The site on toxin ParE1 from Planktotalea frisia poses a mixed chemical problem. Its largely helical surface sets aromatic and aliphatic side chains among arginines and aspartates, so a binder has to cover greasy patches without stranding the charges beside them. Here the binder is a nanobody. All structures and changes in binding are computed, not measured.

Target sequence: MSSFFVSDAASLRINEIYRCTRKTWGDPQARKYILGLFDLFDQLARRERPWRVIPAEFGVQGYFTQYEKHFLFWRKRKDGGISILSILAQNMDVANHLSSDAK

Starting nanobody: QVQLQESGGGLVQAGGSLRLSCAVSGSTSSFKVYDWYRQAPGKQRELVASLIVTGLPFYADSVKGRFTITRDNAKNTVYLQMNSLKPEDTAVYYCHARNLRGSTEDGRNRYWGQGTQVTVSS

Predicted starting complex, target first:
Amino acid sequence: MSSFFVSDAASLRINEIYRCTRKTWGDPQARKYILGLFDLFDQLARRERPWRVIPAEFGVQGYFTQYEKHFLFWRKRKDGGISILSILAQNMDVANHLSSDAK
Amino acid sequence: QVQLQESGGGLVQAGGSLRLSCAVSGSTSSFKVYDWYRQAPGKQRELVASLIVTGLPFYADSVKGRFTITRDNAKNTVYLQMNSLKPEDTAVYYCHARNLRGSTEDGRNRYWGQGTQVTVSS
């Protein structure tokens, strides 16, 4: 069964997304957003959602997918699943944050 | 057949503590979300706490800082530690489990416990 692994960097980003969304919109909306995000991880692990290749200018090999106000960055695993590298808001400096999270 | 059974409810004085347990039996390895809900008489059932996939907890504002949701994977048991209890916490508490995607072994993806009464006296 295909699976996903959430890196330490991605886990911290998920916690940040939770905190920000909760402060702005409350716990029910934050829960909904996070559940949707994990559902997307599962769909990508099964190759059931479209994805794009990370542009070469960012210096990180892998794929990305848009989720709401965020970009999800990920790689394929040797076991057939995926690794979640980072999740960055669309207005963030992707080049700097992605290379740091992907290390 | 998946079954959820709550325990640990009872009568407690305001300011006291209780720990609720939800024993999960049957095939359980596919569940991605565990919740505690509560329902006071005459009110709608409301989400109290959630525990998602990697152990990320969520809490209703009314219980934040007082309640803690945890899971013991070895015992297939989900807990709700309730501290600093208030009379407004009086309700029937329900355990709930589900998958993020589709199918389960019995064709369902959501399961409810029977509930356990918590009564907080002043």

Each candidate is built from the incumbent, the best design so far, and compared with it. Mutations always refer to the binder.

## Candidate 1: Charge and size

D35N/I52R/L56G/R98K alters all three CDRs. Binder D35 forms a salt bridge with target R31, and binder R98 sits near that same positive charge. I52 rests against target L35 and F38, while L56 grazes target I14, N15 and I34.

Predicted binding is weaker, and the new side chains cannot be placed reliably. Losing the salt bridge and bringing arginine to a hydrophobic patch are both plausible costs.

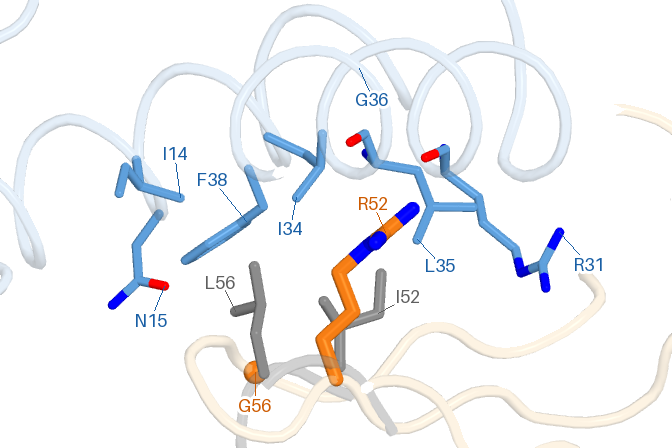
I52R and L56G overlaid on the incumbent's pose, with old side chains gray, new ones orange, and target residues, including I34, L35 and F38, blue. Throughout, dashed lines are the polar contacts of just the one model drawn; the description keeps to bonds found in a majority of the models.

## Candidate 2: Along CDR2

In T54P/L56I/Y59W, the old threonine lies against target F38. L56 has only its glancing contacts, and Y59 brushes target D27.

The candidate ranks lower. Its geometry is uncertain, though proline and a beta-branched isoleucine could each strain the loop.

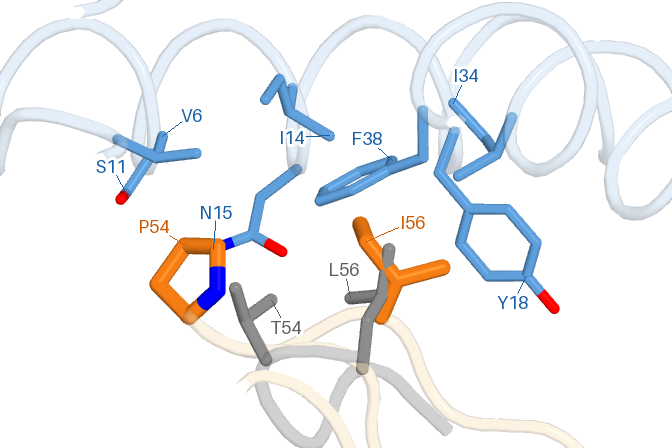
L56I and T54P near target I14, Y18 and F38.

## Candidate 3: Longer side chains

V33I/D35E/S50Q lengthens three residues. V33 contacts target L35, while D35 and S50 hold target R31 by a salt bridge and a hydrogen bond.

Together they are predicted to destabilize the complex. No dependable structure results, but the space around target R31 may be too snug for longer partners, even chemically similar ones.

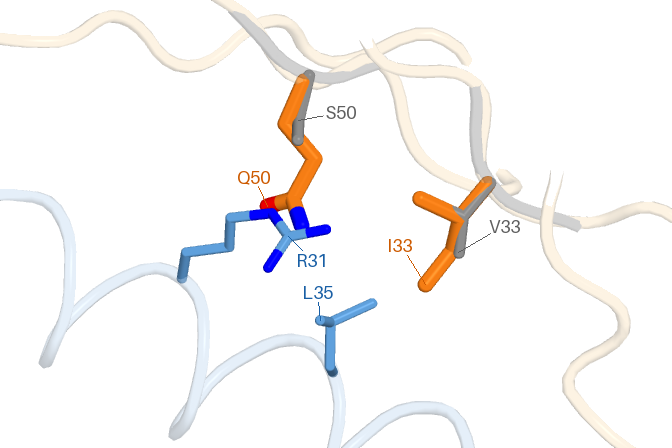
S50Q and V33I overlaid on the incumbent's pose beside target R31 and L35.

## Candidate 4: The hydrophobic patch

V33E/I52M/T54W/L100N replaces residues that together cover target L35 and F38, with L100 also meeting target D39.

This design ranks lower, and its contacts are unresolved. Glutamate and asparagine probably make poor covers for a nonpolar surface, although tryptophan's bulk could also matter.

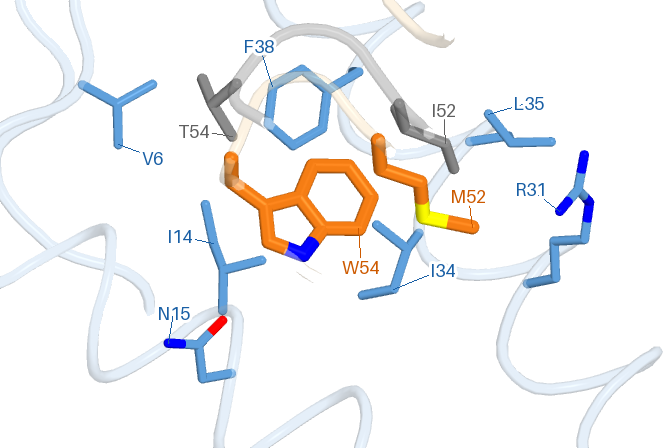
T54W and I52M with target I14, L35 and F38.

## Candidate 5: The CDR2 proline

P57T exchanges a proline that just reaches target Y18 for a more flexible, polar residue.

Predicted binding is essentially unchanged, so the starting design stays. The threonine's placement is uncertain, but the proline ring appears dispensable.

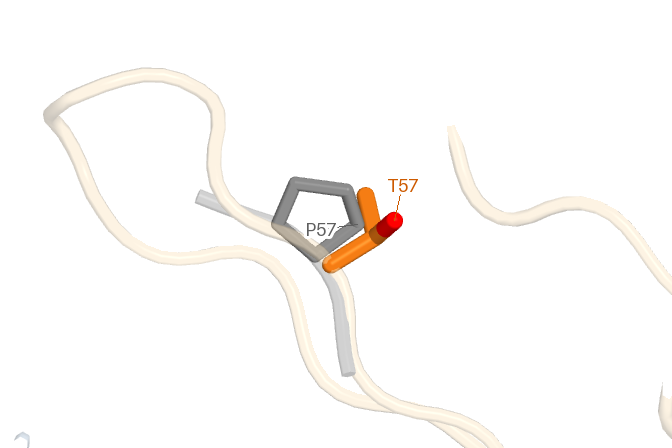
P57T, with no target residue close enough to draw.

## Candidate 6: Arginine near an aspartate

Y59R puts a positive charge where tyrosine skims target D27.

Predicted binding weakens, with no reliable model to explain why. An opposite charge nearby does not guarantee a useful salt bridge, and binder K64 already pairs with this aspartate.

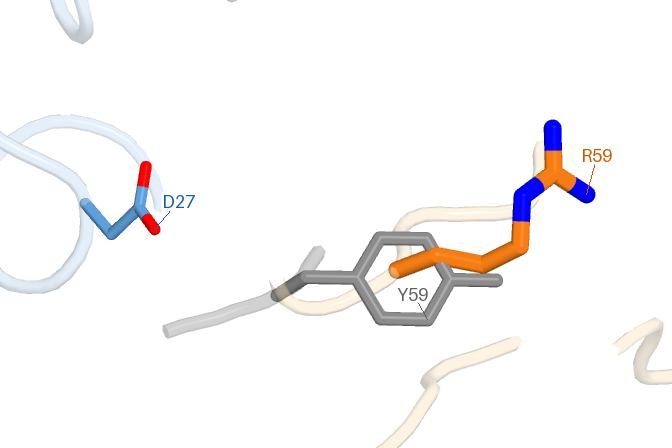
Y59R and target D27.

## Candidate 7: Polar partners

D35W/S50Q/L100H/R101K changes both polar partners of target R31, along with the leucine against target F38 and D39. Binder R101 lies along target D39, D42 and Q43, pairing with target E48 close to the like charge of target R46.

The result ranks lower and yields no trustworthy binding mode. Disrupting the bonds to target R31 is one likely contributor.

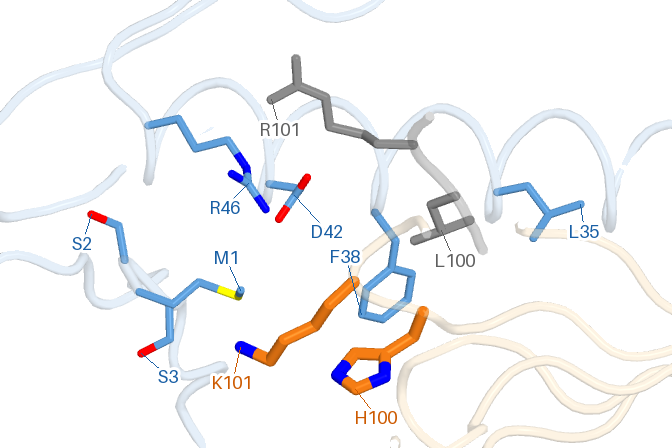
R101K and L100H overlaid on the incumbent's pose near target F38, D42 and R46.

## Candidate 8: Around a phenylalanine

I52W/V53R/Y59D/L100M mostly concerns target F38, which binder I52, V53 and L100 all touch. V53 also meets target F4, and Y59 borders target D27.

The mutations are predicted to destabilize the complex. Without a settled structure, the suspects include crowding by tryptophan, arginine among aromatic rings, and repulsion between aspartates.

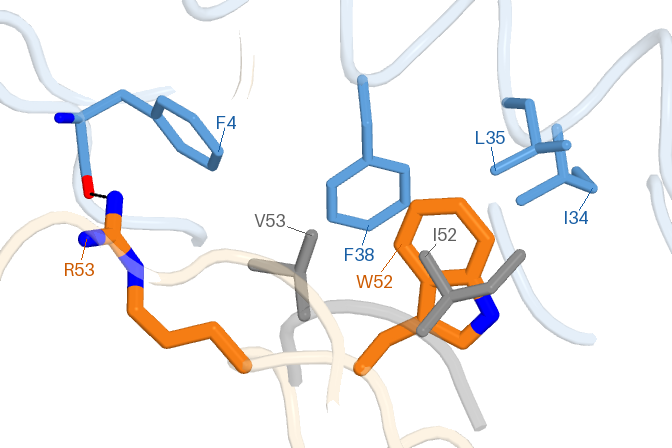
I52W and V53R facing target F4, L35 and F38.

## Candidate 9: Glycine in CDR3

V53L/P57T/R101G enlarges the valine against target F4 and F38, replaces the proline by target Y18, and removes the arginine near target E48 and R46.

It ranks about level with the incumbent and is not kept. The backbones of G101 and T57 hydrogen-bond to target D39 and Y18, respectively. However, L53 only grazes target F4, and binder F58 loses target I34. The gains and losses may cancel.

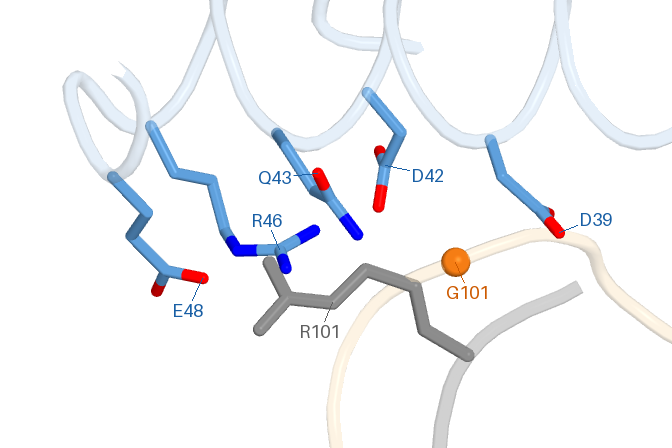
R101G beside target D39, R46 and E48.

## Candidate 10: Neighbors in CDR3

V53L/R101G/G102S again changes the valine on the aromatic patch and the arginine near target R46. It adds serine at a position with no steady target contact.

Predicted binding is much stronger, and this becomes the incumbent. L53 sits against target F38, the G101 backbone bonds to target D39, and S102 brushes target Q43. Elsewhere, binder F58 gains target R22 and the Y59 backbone bonds to target D27, although T54 loses target F38. Binder D61 and R98 no longer sit close to like charges.

Relieved repulsion and better seating may explain the gain. Relative to candidate 9, this design both adds S102 and retains P57, so serine alone cannot take the credit.

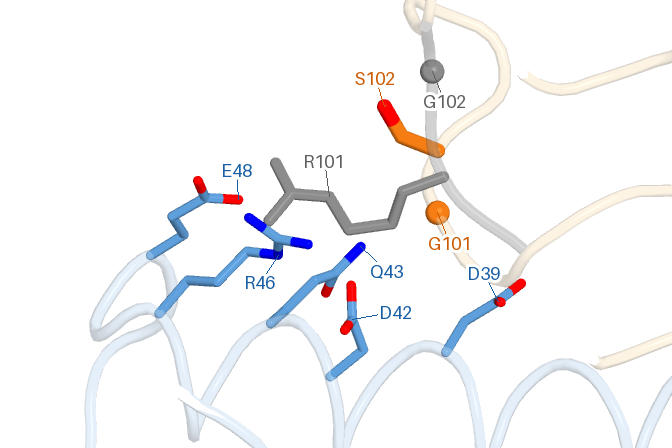
R101G and G102S with target D39, Q43 and R46.

## Candidate 11: A leucine isomer

L56I moves the branch point of a side chain that now nestles against target Y18 and F38.

The candidate ranks far lower, with no clear docking arrangement. Since size and hydrophobicity hardly change, shape is the likely issue: branching next to the backbone may not fit here.

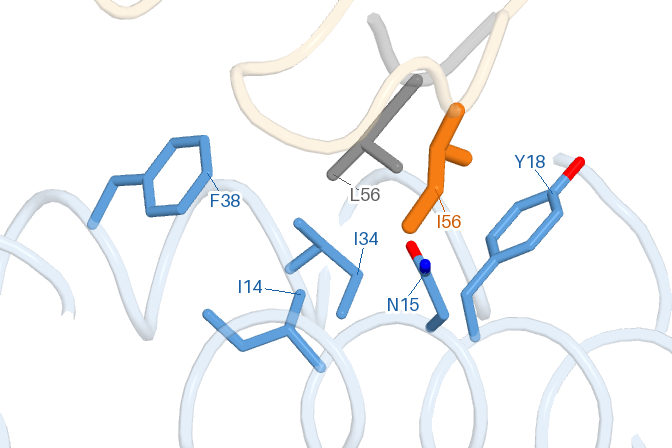
L56I among target I14, Y18, I34 and F38.

## Candidate 12: The CDR2 aromatics

S50D/L56M/F58H/Y59H changes that leucine again, plus the residues hydrogen-bonded to target R31 and D27. It also replaces F58, whose ring spans target Y18, R22, D27, A30, R31 and I34.

Predicted binding is far weaker, and the new contacts cannot be assigned. A smaller, more polar histidine probably fills the phenylalanine's place poorly, though any of the mutations may contribute.

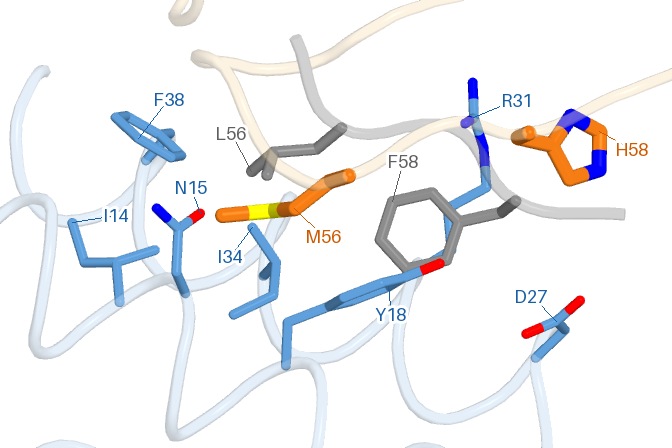
L56M and F58H near target Y18, R31 and I34.

## Candidate 13: Glycine in CDR2

L53G removes a side chain that leans on target F38.

The change is predicted to stabilize the complex and is carried forward. G53 keeps only a faint contact with that ring. Binder I52 trades target F38 for target R31, and P57 settles against target Y18. Glycine may let the loop find a better overall fit.

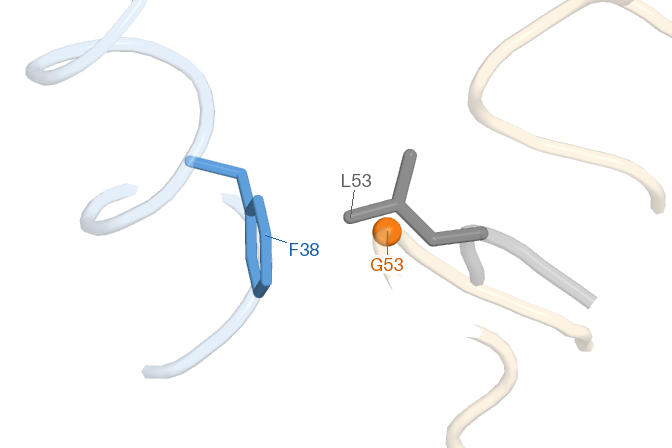
L53G next to target F38.

## Candidate 14: Moving bulk along CDR2

I52A/G53L/P57T trims the isoleucine touching target R31 and L35 and restores leucine near target F38. It also replaces the proline, which now meets target Y18 through packing and a backbone hydrogen bond.

This combination ranks far lower. Its structure is uncertain, but it plausibly sacrifices packing at position 52 while undoing the benefit of glycine.

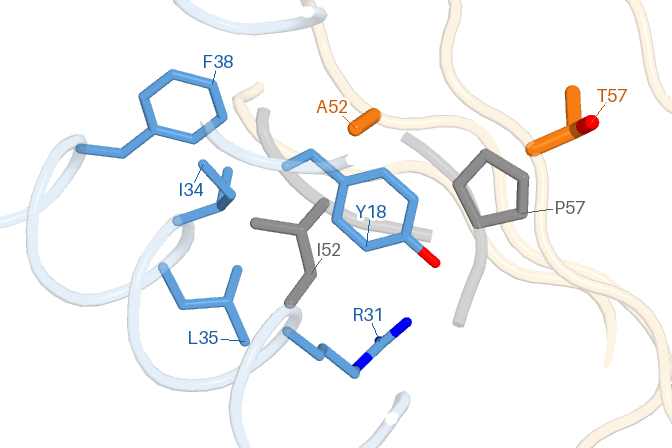
I52A and P57T with target Y18, R31 and L35.

## Candidate 15: Alanine alone

I52A by itself shortens the side chain lying against target R31 and L35.

It is predicted to destabilize the complex severely. The model offers no reliable pose, but in this background the isoleucine's bulk seems necessary, perhaps because alanine leaves a gap.

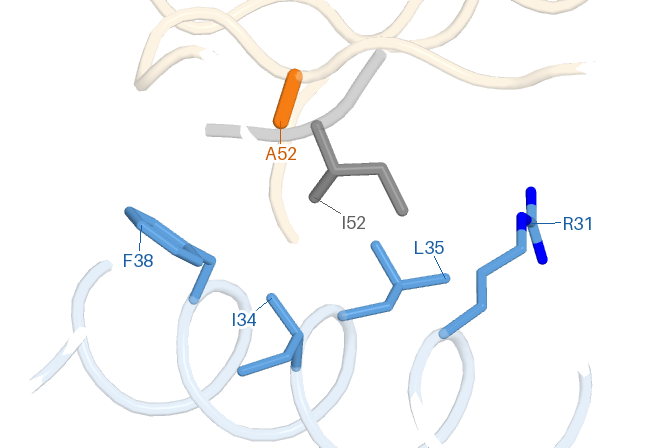
I52A overlaid on the incumbent's pose near target R31, L35 and F38.

## Candidate 16: Leucine at position 54

T54L/P57T/G107S replaces a threonine that is back against target F38, the proline at target Y18, and a glycine with no lasting target contact.

Predicted binding falls sharply. Yet L54 reaches target S11, I14 and F38, T57 keeps the backbone bond to target Y18, and G101 gains one to target D42. S107 makes no steady contact. Binder F58 loses target R22 and the proline's packing disappears, but these contacts do not readily explain so large a drop.

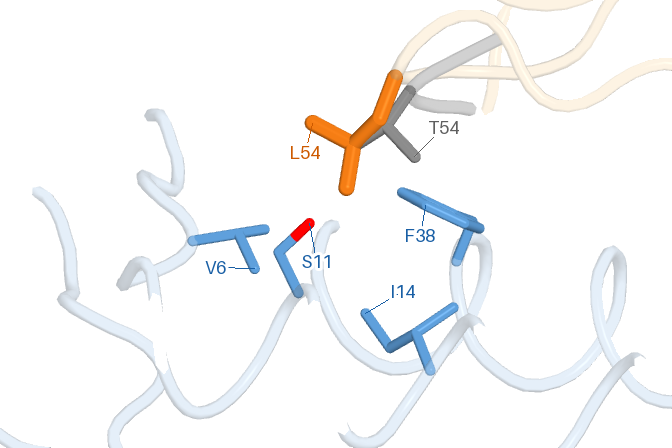
T54L among target V6, S11, I14 and F38.

## Candidate 17: CDR2 with position 99

I52A/T54L/P57T/N99R changes the isoleucine at target R31 and L35, the threonine at target F38, and the proline at target Y18. N99 has no steady target partner.

The candidate ranks higher and becomes the incumbent. A52 only skims target L35, which binder V33 now contacts again. L54 covers target S11, I14 and F38, T57 retains the backbone bond, and R99 finds no consistent partner.

All three CDR2 mutations appear in earlier candidates that rank far lower. Perhaps a small residue at 52 accommodates a larger one at 54, but an indirect effect of N99R, or the absence of G107S, could also matter.

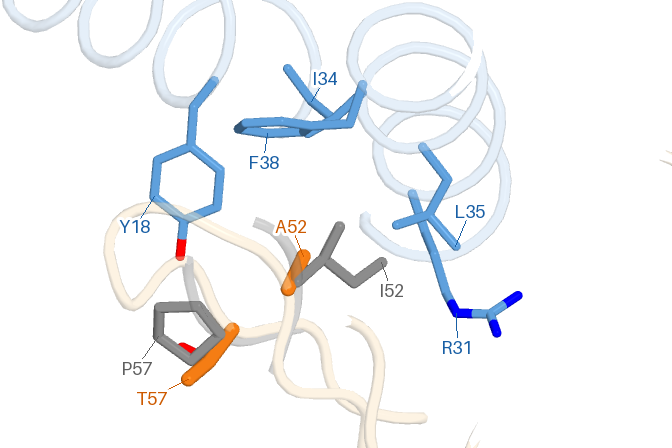
P57T and I52A beside target Y18, L35 and F38.

## What the predictions favor

Candidate 17 is the best design overall. It carries I52A/V53G/T54L/P57T/N99R/R101G/G102S, has a confidently modelled interface, and ranks far above the start.

Final nanobody: QVQLQESGGGLVQAGGSLRLSCAVSGSTSSFKVYDWYRQAPGKQRELVASLAGLGLTFYADSVKGRFTITRDNAKNTVYLQMNSLKPEDTAVYYCHARRLGSSTEDGRNRYWGQGTQVTVSS

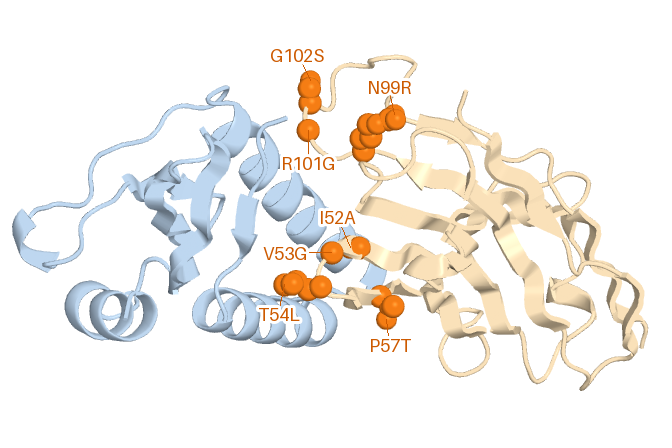
The final complex, with the target pale blue, the binder pale orange, and side chains that differ from the start as orange spheres.

The predictions favor closely fitted hydrophobic cover. Binder F58 spans the surface between target Y18 and I34, L56 meets target Y18, L54 and L100 flank target F38, and V33 covers target L35. Leucine is strongly preferred to isoleucine at 56, and glycine to leucine at 53. Alanine at 52 and leucine at 54 are supported only within the final combination.

Around this core, the modelled interface gives target charges compatible partners. Binder D35 and S50 hold target R31, with binder L47 alongside. Binder K64 pairs with target D27, and binder R98 with target D39. Backbone groups at binder positions 57, 59 and 101 bond to target Y18, D27 and D39, respectively.

The predictions argue against enlarging the polar partners of target R31, placing charges over target L35 and F38, or replacing binder F58 with a polar ring, though these lessons come from grouped mutations. Arginine at binder position 59 is disfavored even alone. Above all, they favor judging CDR2 as a unit, since a mutation that weakens predicted binding by itself can belong to a combination that strengthens it.